# Minibinder variants against a flagellin C-terminal domain-containing protein

The target was a flagellin C-terminal domain-containing protein from Lactobacillales.

Target sequence: MGIQLEIDKGFSSTTFTVKDDFGFNSKSITVDNYRIADYQLQQARNAMNMAYDVDSGMQQVKQALGIY

Starting binder sequence: SLSPTVKMLVANYDTIIKNLEDALANNEKFKIPAELLPNLPPLPKKTIRLTRAQMRTFLADLKAAKGDPEKIVAAVEKIIKAAAEEEEEEEEAA

All structures and binding outcomes described here came from computation, and none was measured.

## 1. F30W and F58I

With F30W and F58I, the variant came out behind the starting design in the prediction. Binder Phe30, on the first strand, had rested against target Lys9, Gly10 and Phe11, and Phe58, on the second helix, had also met Phe11. The variant could not be placed reliably. Enlarging one ring and removing the other may have spoiled the fit around Phe11.

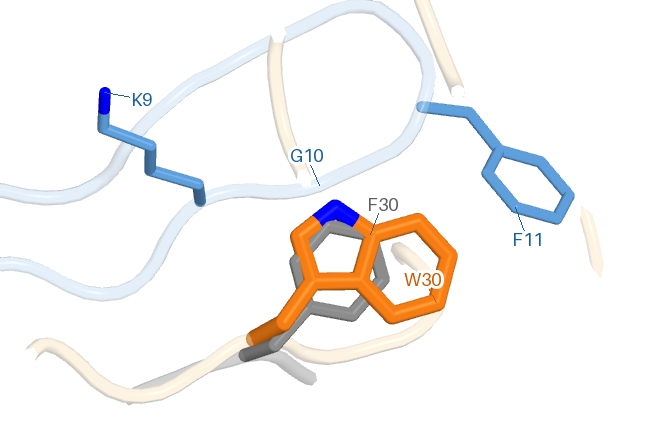
F30W beside target Lys9, Gly10 and Phe11, with the old side chain gray, the new one orange and target residues blue. Dashes in these pictures mark polar contacts in a single prediction; the text follows the consensus of the predictions, so the two can differ.

## 2. N26H and F30Y

Predicted affinity was higher with N26H and F30Y, and this variant became the reference. Binder His26, on the first helix, lay against target Arg45 as asparagine had, while Tyr30 kept the contacts with target Lys9, Gly10 and Phe11. The unchanged contacts did not reveal which substitution helped.

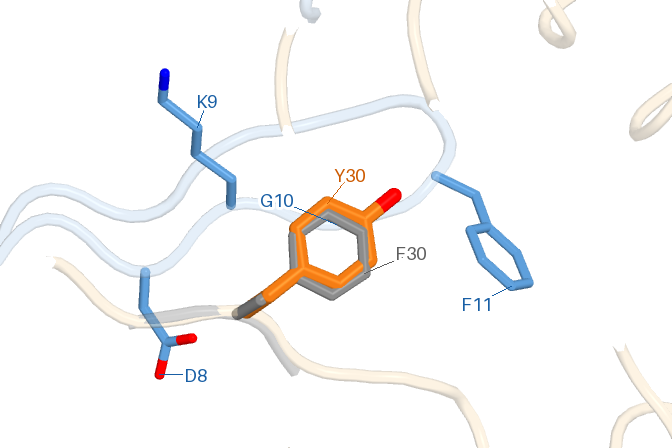
F30Y beside target Asp8, Lys9, Gly10 and Phe11.

## 3. K29N

K29N raised computed binding and was carried forward. This binder strand position lost its salt bridge to target Glu6 but kept its backbone hydrogen bonds to Ile7 and Lys9 and its contact with Asp8. Binder Tyr30 gained a hydrogen bond to the target's Gly10 backbone, while binder Val76 lost touch with target Phe11. The shorter side chain may have let the paired strands settle better.

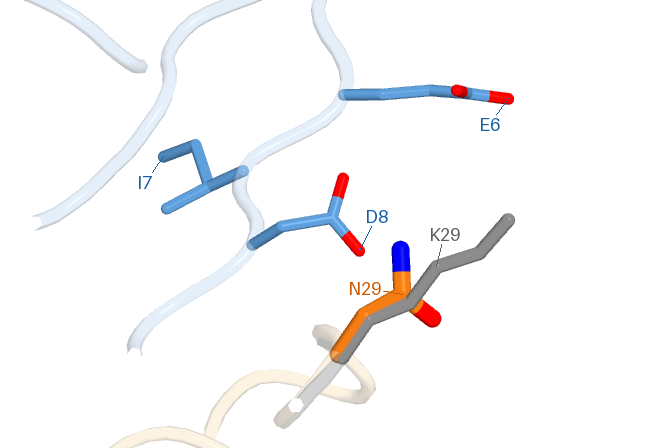
K29N beside target Glu6, Ile7 and Asp8.

## 4. T15N

T15N left predicted affinity about level, and the reference stood. Binder Thr15, on the first helix, had only grazed target Asn33, and asparagine made no lasting contact. That faint touch apparently mattered little.

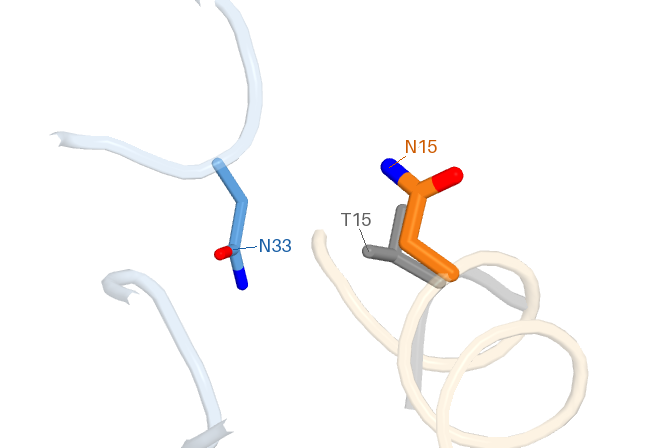
T15N near target Asn33.

## 5. L2S and L43F

Together, L2S and L43F came out ahead in the prediction and entered the reference. Neither binder loop position held a consistent target contact before or after, although binder Val76 returned to target Phe11. The benefit may have been indirect and could not be assigned to either substitution.

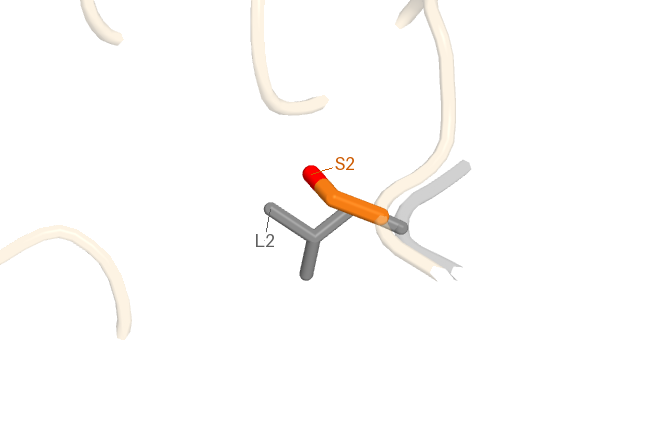
L2S, with no target residue close enough to be drawn.

## 6. I32L

Computed binding was essentially unchanged by I32L, which was not kept. Leucine on the binder's first strand met target Phe11 just as isoleucine had, suggesting that either hydrophobic shape could serve.

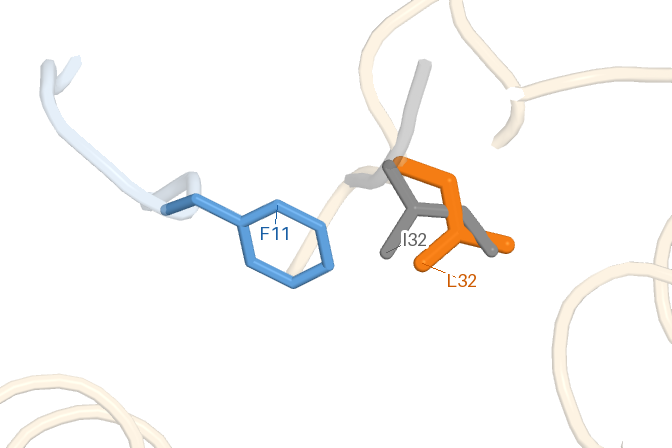
I32L beside target Phe11.

## 7. E28A and Y30I

Combining E28A with Y30I sent computed binding far down, with no dependable placement on the target. Binder Glu28, in a loop, had touched target Ile7 and formed a salt bridge with Arg45. Binder Tyr30 had covered target Lys9 to Phe11 and hydrogen bonded to the Gly10 backbone. Losing the charge, the ring or both could have been responsible.

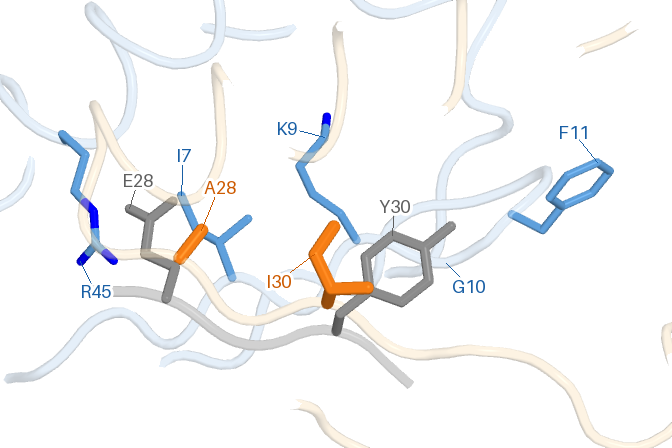
Y30I and E28A beside target Ile7, Lys9, Gly10, Phe11 and Arg45.

## 8. F58Y

F58Y fell far behind the reference in the prediction. Unlike phenylalanine, tyrosine at this binder position did not stay against target Phe11. Binder Tyr30 also lost its hold on target Gly10 and Phe11. New contacts from binder Asn29 to target Asp8 and from binder Lys31 to target Gly10 did not compensate. The added hydroxyl probably fitted poorly in the hydrophobic pocket around Phe11.

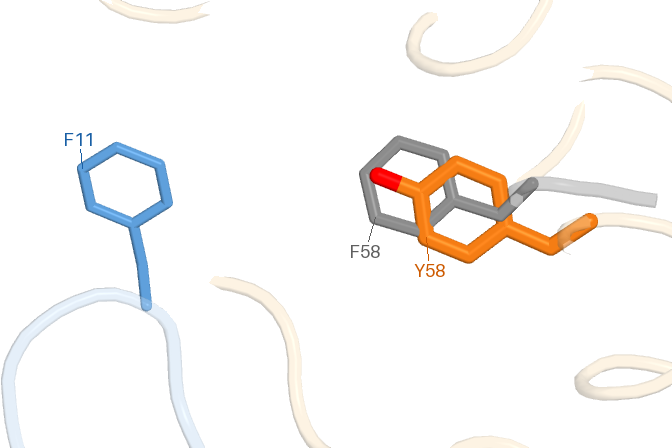
F58Y beside target Phe11.

## 9. D22L and L36Y

Predicted affinity was much lower with D22L and L36Y. Binder Asp22, on the first helix, had formed salt bridges with target Lys9 and Arg45, whereas leucine merely brushed Lys9 and Asp38. In a binder loop, Tyr36 lost leucine's contact with target Phe11. Binder Asn19 gained a hydrogen bond to target Lys9, but the lost charge pairing plausibly outweighed it, though the substitutions were not separated.

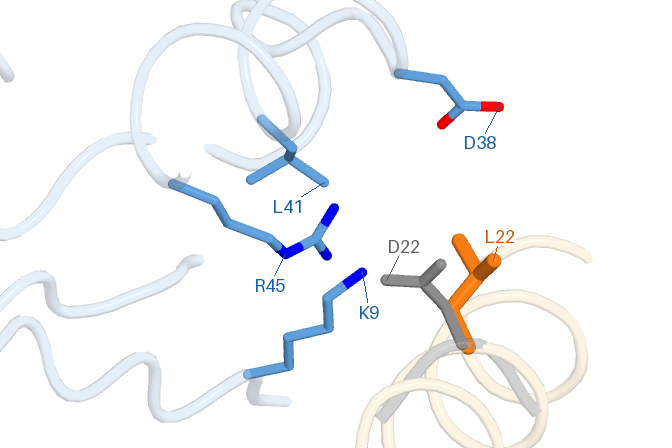
D22L beside target Lys9, Asp38, Leu41 and Arg45.

## 10. P33S and R49K

Computed binding went down with P33S and R49K. Binder Pro33, on the first strand, had leaned on target Phe11, and serine did not. On the second strand, Lys49 preserved arginine's salt bridges to target Glu6 and Asp8, and binder Asn29 gained hydrogen bonds to both. The missing proline contact seemed the likelier cost, without excluding an effect of the lysine.

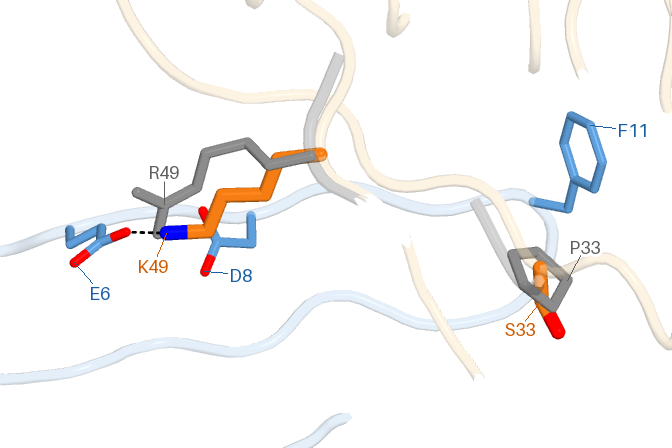
R49K and P33S beside target Glu6, Asp8 and Phe11.

## 11. E28N and R49Q

The variant carrying E28N and R49Q trailed by a wide margin in the prediction, and its position on the target was uncertain. Binder Glu28 had paired with target Arg45, and binder Arg49 with target Glu6 and Asp8. Neutral amides can hydrogen bond but cannot form salt bridges, which may explain the drop.

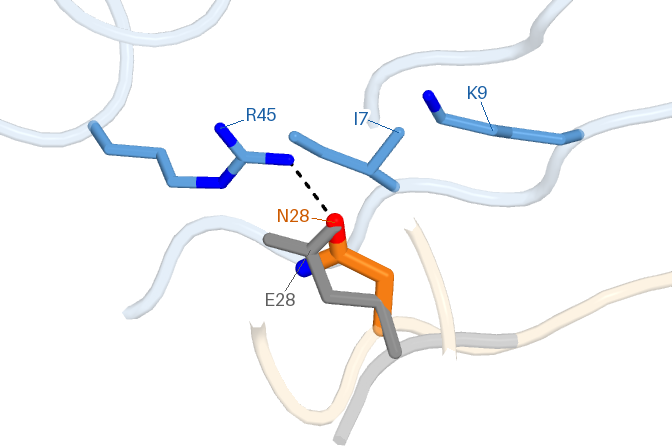
E28N beside target Ile7, Lys9 and Arg45.

## 12. K31V

With K31V, predicted affinity was higher, making this the new reference. Valine kept the binder strand's backbone hydrogen bond to target Lys9 and its contact with Asp8, but gave up lysine's hydrogen bond to target Thr15. Binder Asn29 gained a hydrogen bond to target Asp8, and binder Leu36 left target Phe11. A compact, strand-favoring side chain may have steadied the pairing.

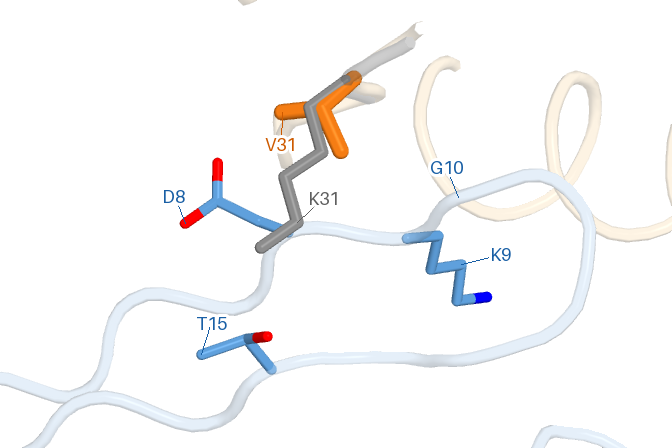
K31V beside target Asp8, Lys9, Gly10 and Thr15.

## 13. V31I

V31I came out behind in the prediction. Isoleucine made the same contacts with target Asp8 and Lys9, and binder Leu36 regained target Phe11, so the contacts did not explain the decline. Both residues favor strands, which hinted that valine's smaller size mattered.

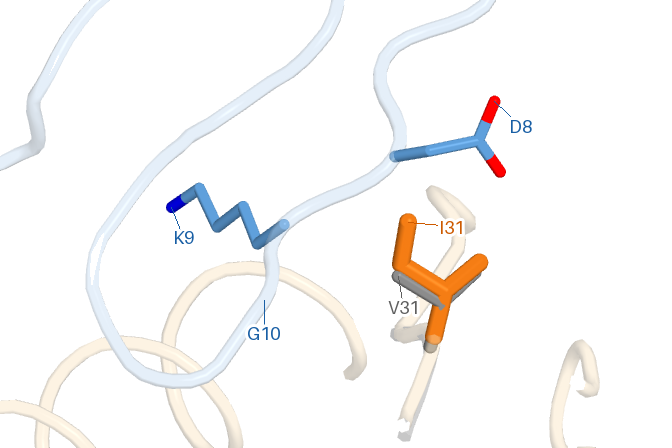
V31I beside target Asp8, Lys9 and Gly10.

## 14. T15D

T15D lowered computed binding. The binder's faint touch on target Asn33 disappeared, while binder Leu36 again reached target Phe11. Since asparagine had lost the same touch without penalty, the negative charge was the more likely problem, perhaps through repulsion by nearby acidic residues.

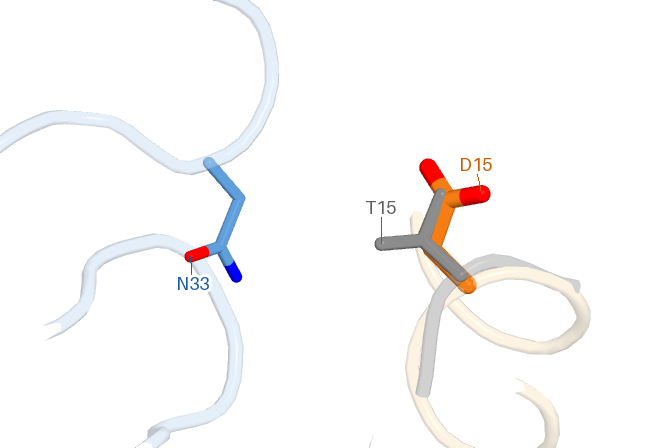
T15D near target Asn33.

## 15. L9Y and H26D

L9Y with H26D gave much lower predicted affinity and no trustworthy model of the complex. On the binder's first helix, Leu9 had contacted target Phe11, and His26 had lain against target Arg45 and hydrogen bonded to it. Tyrosine may have crowded the pocket, or aspartate may have been a poor replacement for the ring despite its complementary charge.

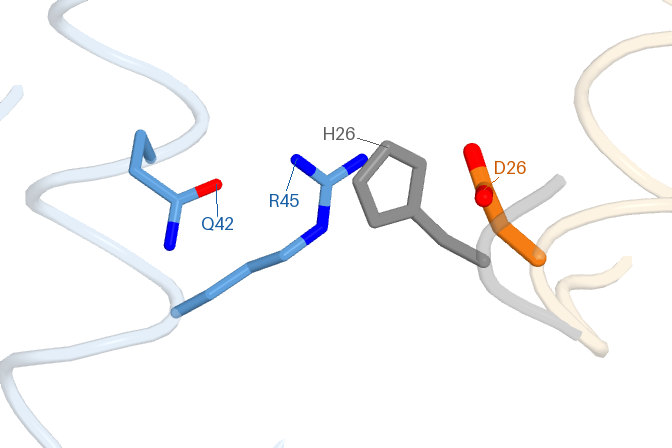
H26D beside target Gln42 and Arg45.

## 16. E28R

Computed binding dropped sharply with E28R. Binder Glu28 had contacted target Ile7 and formed a salt bridge with Arg45. With arginine, the binder adopted a different pose, in which this residue met target Met1. Repulsion from Arg45 probably disfavored the original arrangement.

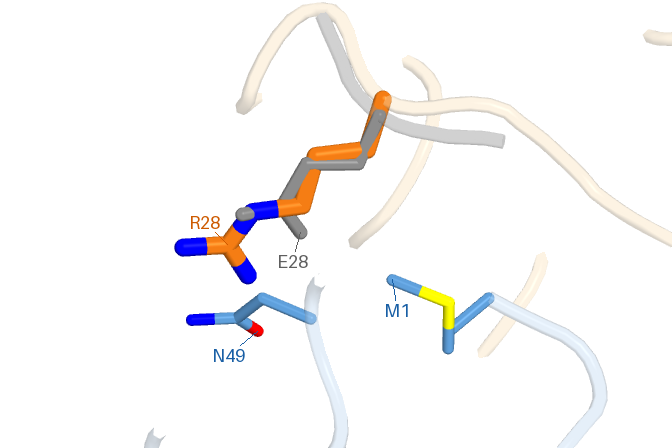
E28R near target Met1 and Asn49, with the old binder laid onto the new pose.

## 17. L9M and D22Y

The prediction put L9M with D22Y far behind, and no convincing bound arrangement emerged. Binder Leu9 had touched target Phe11, and binder Asp22 had bridged target Lys9 and Arg45. As in variant 9, removing that acid accompanied a large decline, again alongside a second substitution.

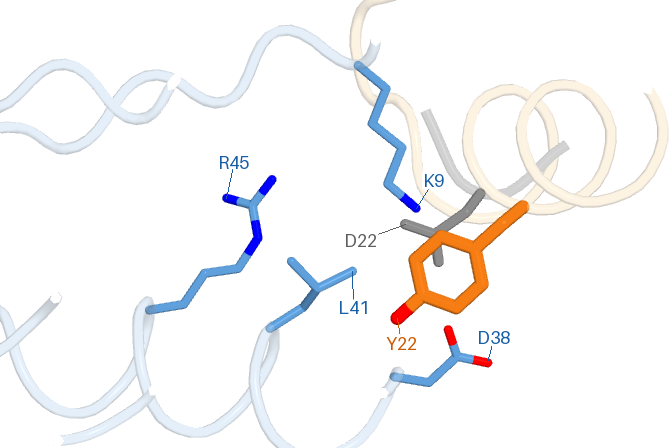
D22Y beside target Lys9, Asp38, Leu41 and Arg45.

## 18. L9M

For L9M alone, predicted affinity was lower. Methionine still reached target Phe11, but binder Tyr30 lost that contact and its hydrogen bond to target Gly10, and binder Glu28 fitted less closely against target Arg45. The longer, flexible side chain may have unsettled the pocket. This milder decline suggested that D22Y had added to the damage in variant 17.

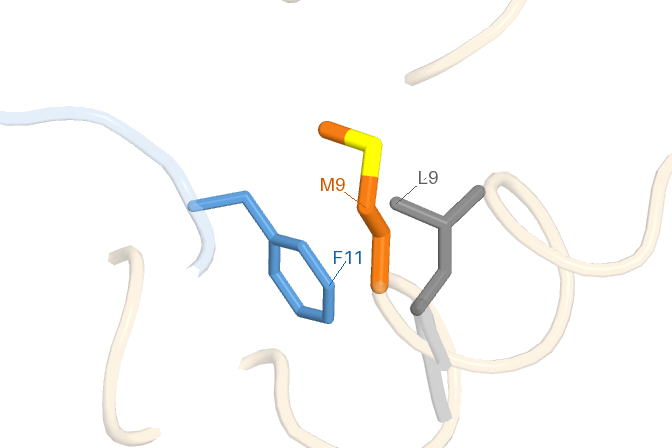
L9M beside target Phe11.

## The final design

Variant 12 was the best overall, carrying L2S, N26H, K29N, F30Y, K31V and L43F. It came out far ahead of the start in the prediction, with a confidently modelled interface.

Final binder sequence: SSSPTVKMLVANYDTIIKNLEDALAHNENYVIPAELLPNLPPFPKKTIRLTRAQMRTFLADLKAAKGDPEKIVAAVEKIIKAAAEEEEEEEEAA

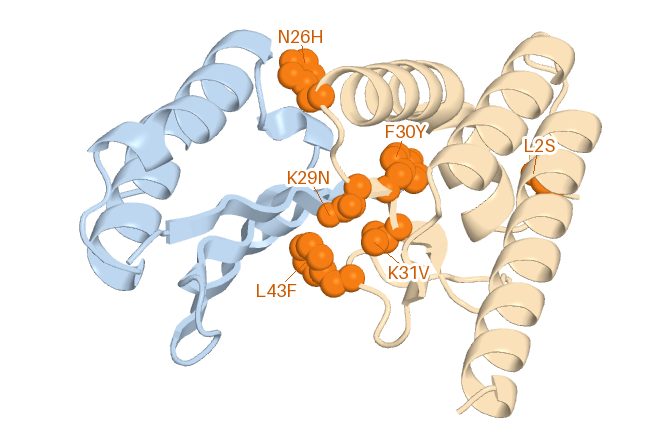
The whole final complex, with the target pale blue, the binder pale orange and side chains that differ from the start as orange spheres.

## What the predictions favored for this target

The predictions favored a hydrophobic pocket around target Phe11, formed by binder Met8, Leu9, Ile16, Tyr30, Ile32, Pro33, Phe58 and Val76. Leucine was tolerated at 32, but methionine at 9 and especially tyrosine at 58 were disfavored. Phenylalanine or tyrosine suited position 30, while tryptophan and isoleucine appeared only in losing pairs.

Binder positions 29 and 31 paired through their backbones with the target strand from Ile7 to Lys9. Compact asparagine at 29 and valine at 31 were preferred to lysines, and valine also to isoleucine.

Complementary charges flanked this core. Binder Asp22 faced target Lys9 and Arg45, with binder Glu28 and His26 also engaging Arg45. Binder Arg49 met target Glu6 and Asp8, and binder Lys18, never varied, met target Asp38. In the final model, binder Pro42 and Phe43 also reached target Ser13, and Phe43 touched target Thr30.

The predictions argued most clearly against a hydroxyl on the ring at 58 and a positive charge at 28, and less strongly against an acid at 15. They also favored keeping the charges at 22, 28 and 49, although neutral replacements there were tested only in pairs.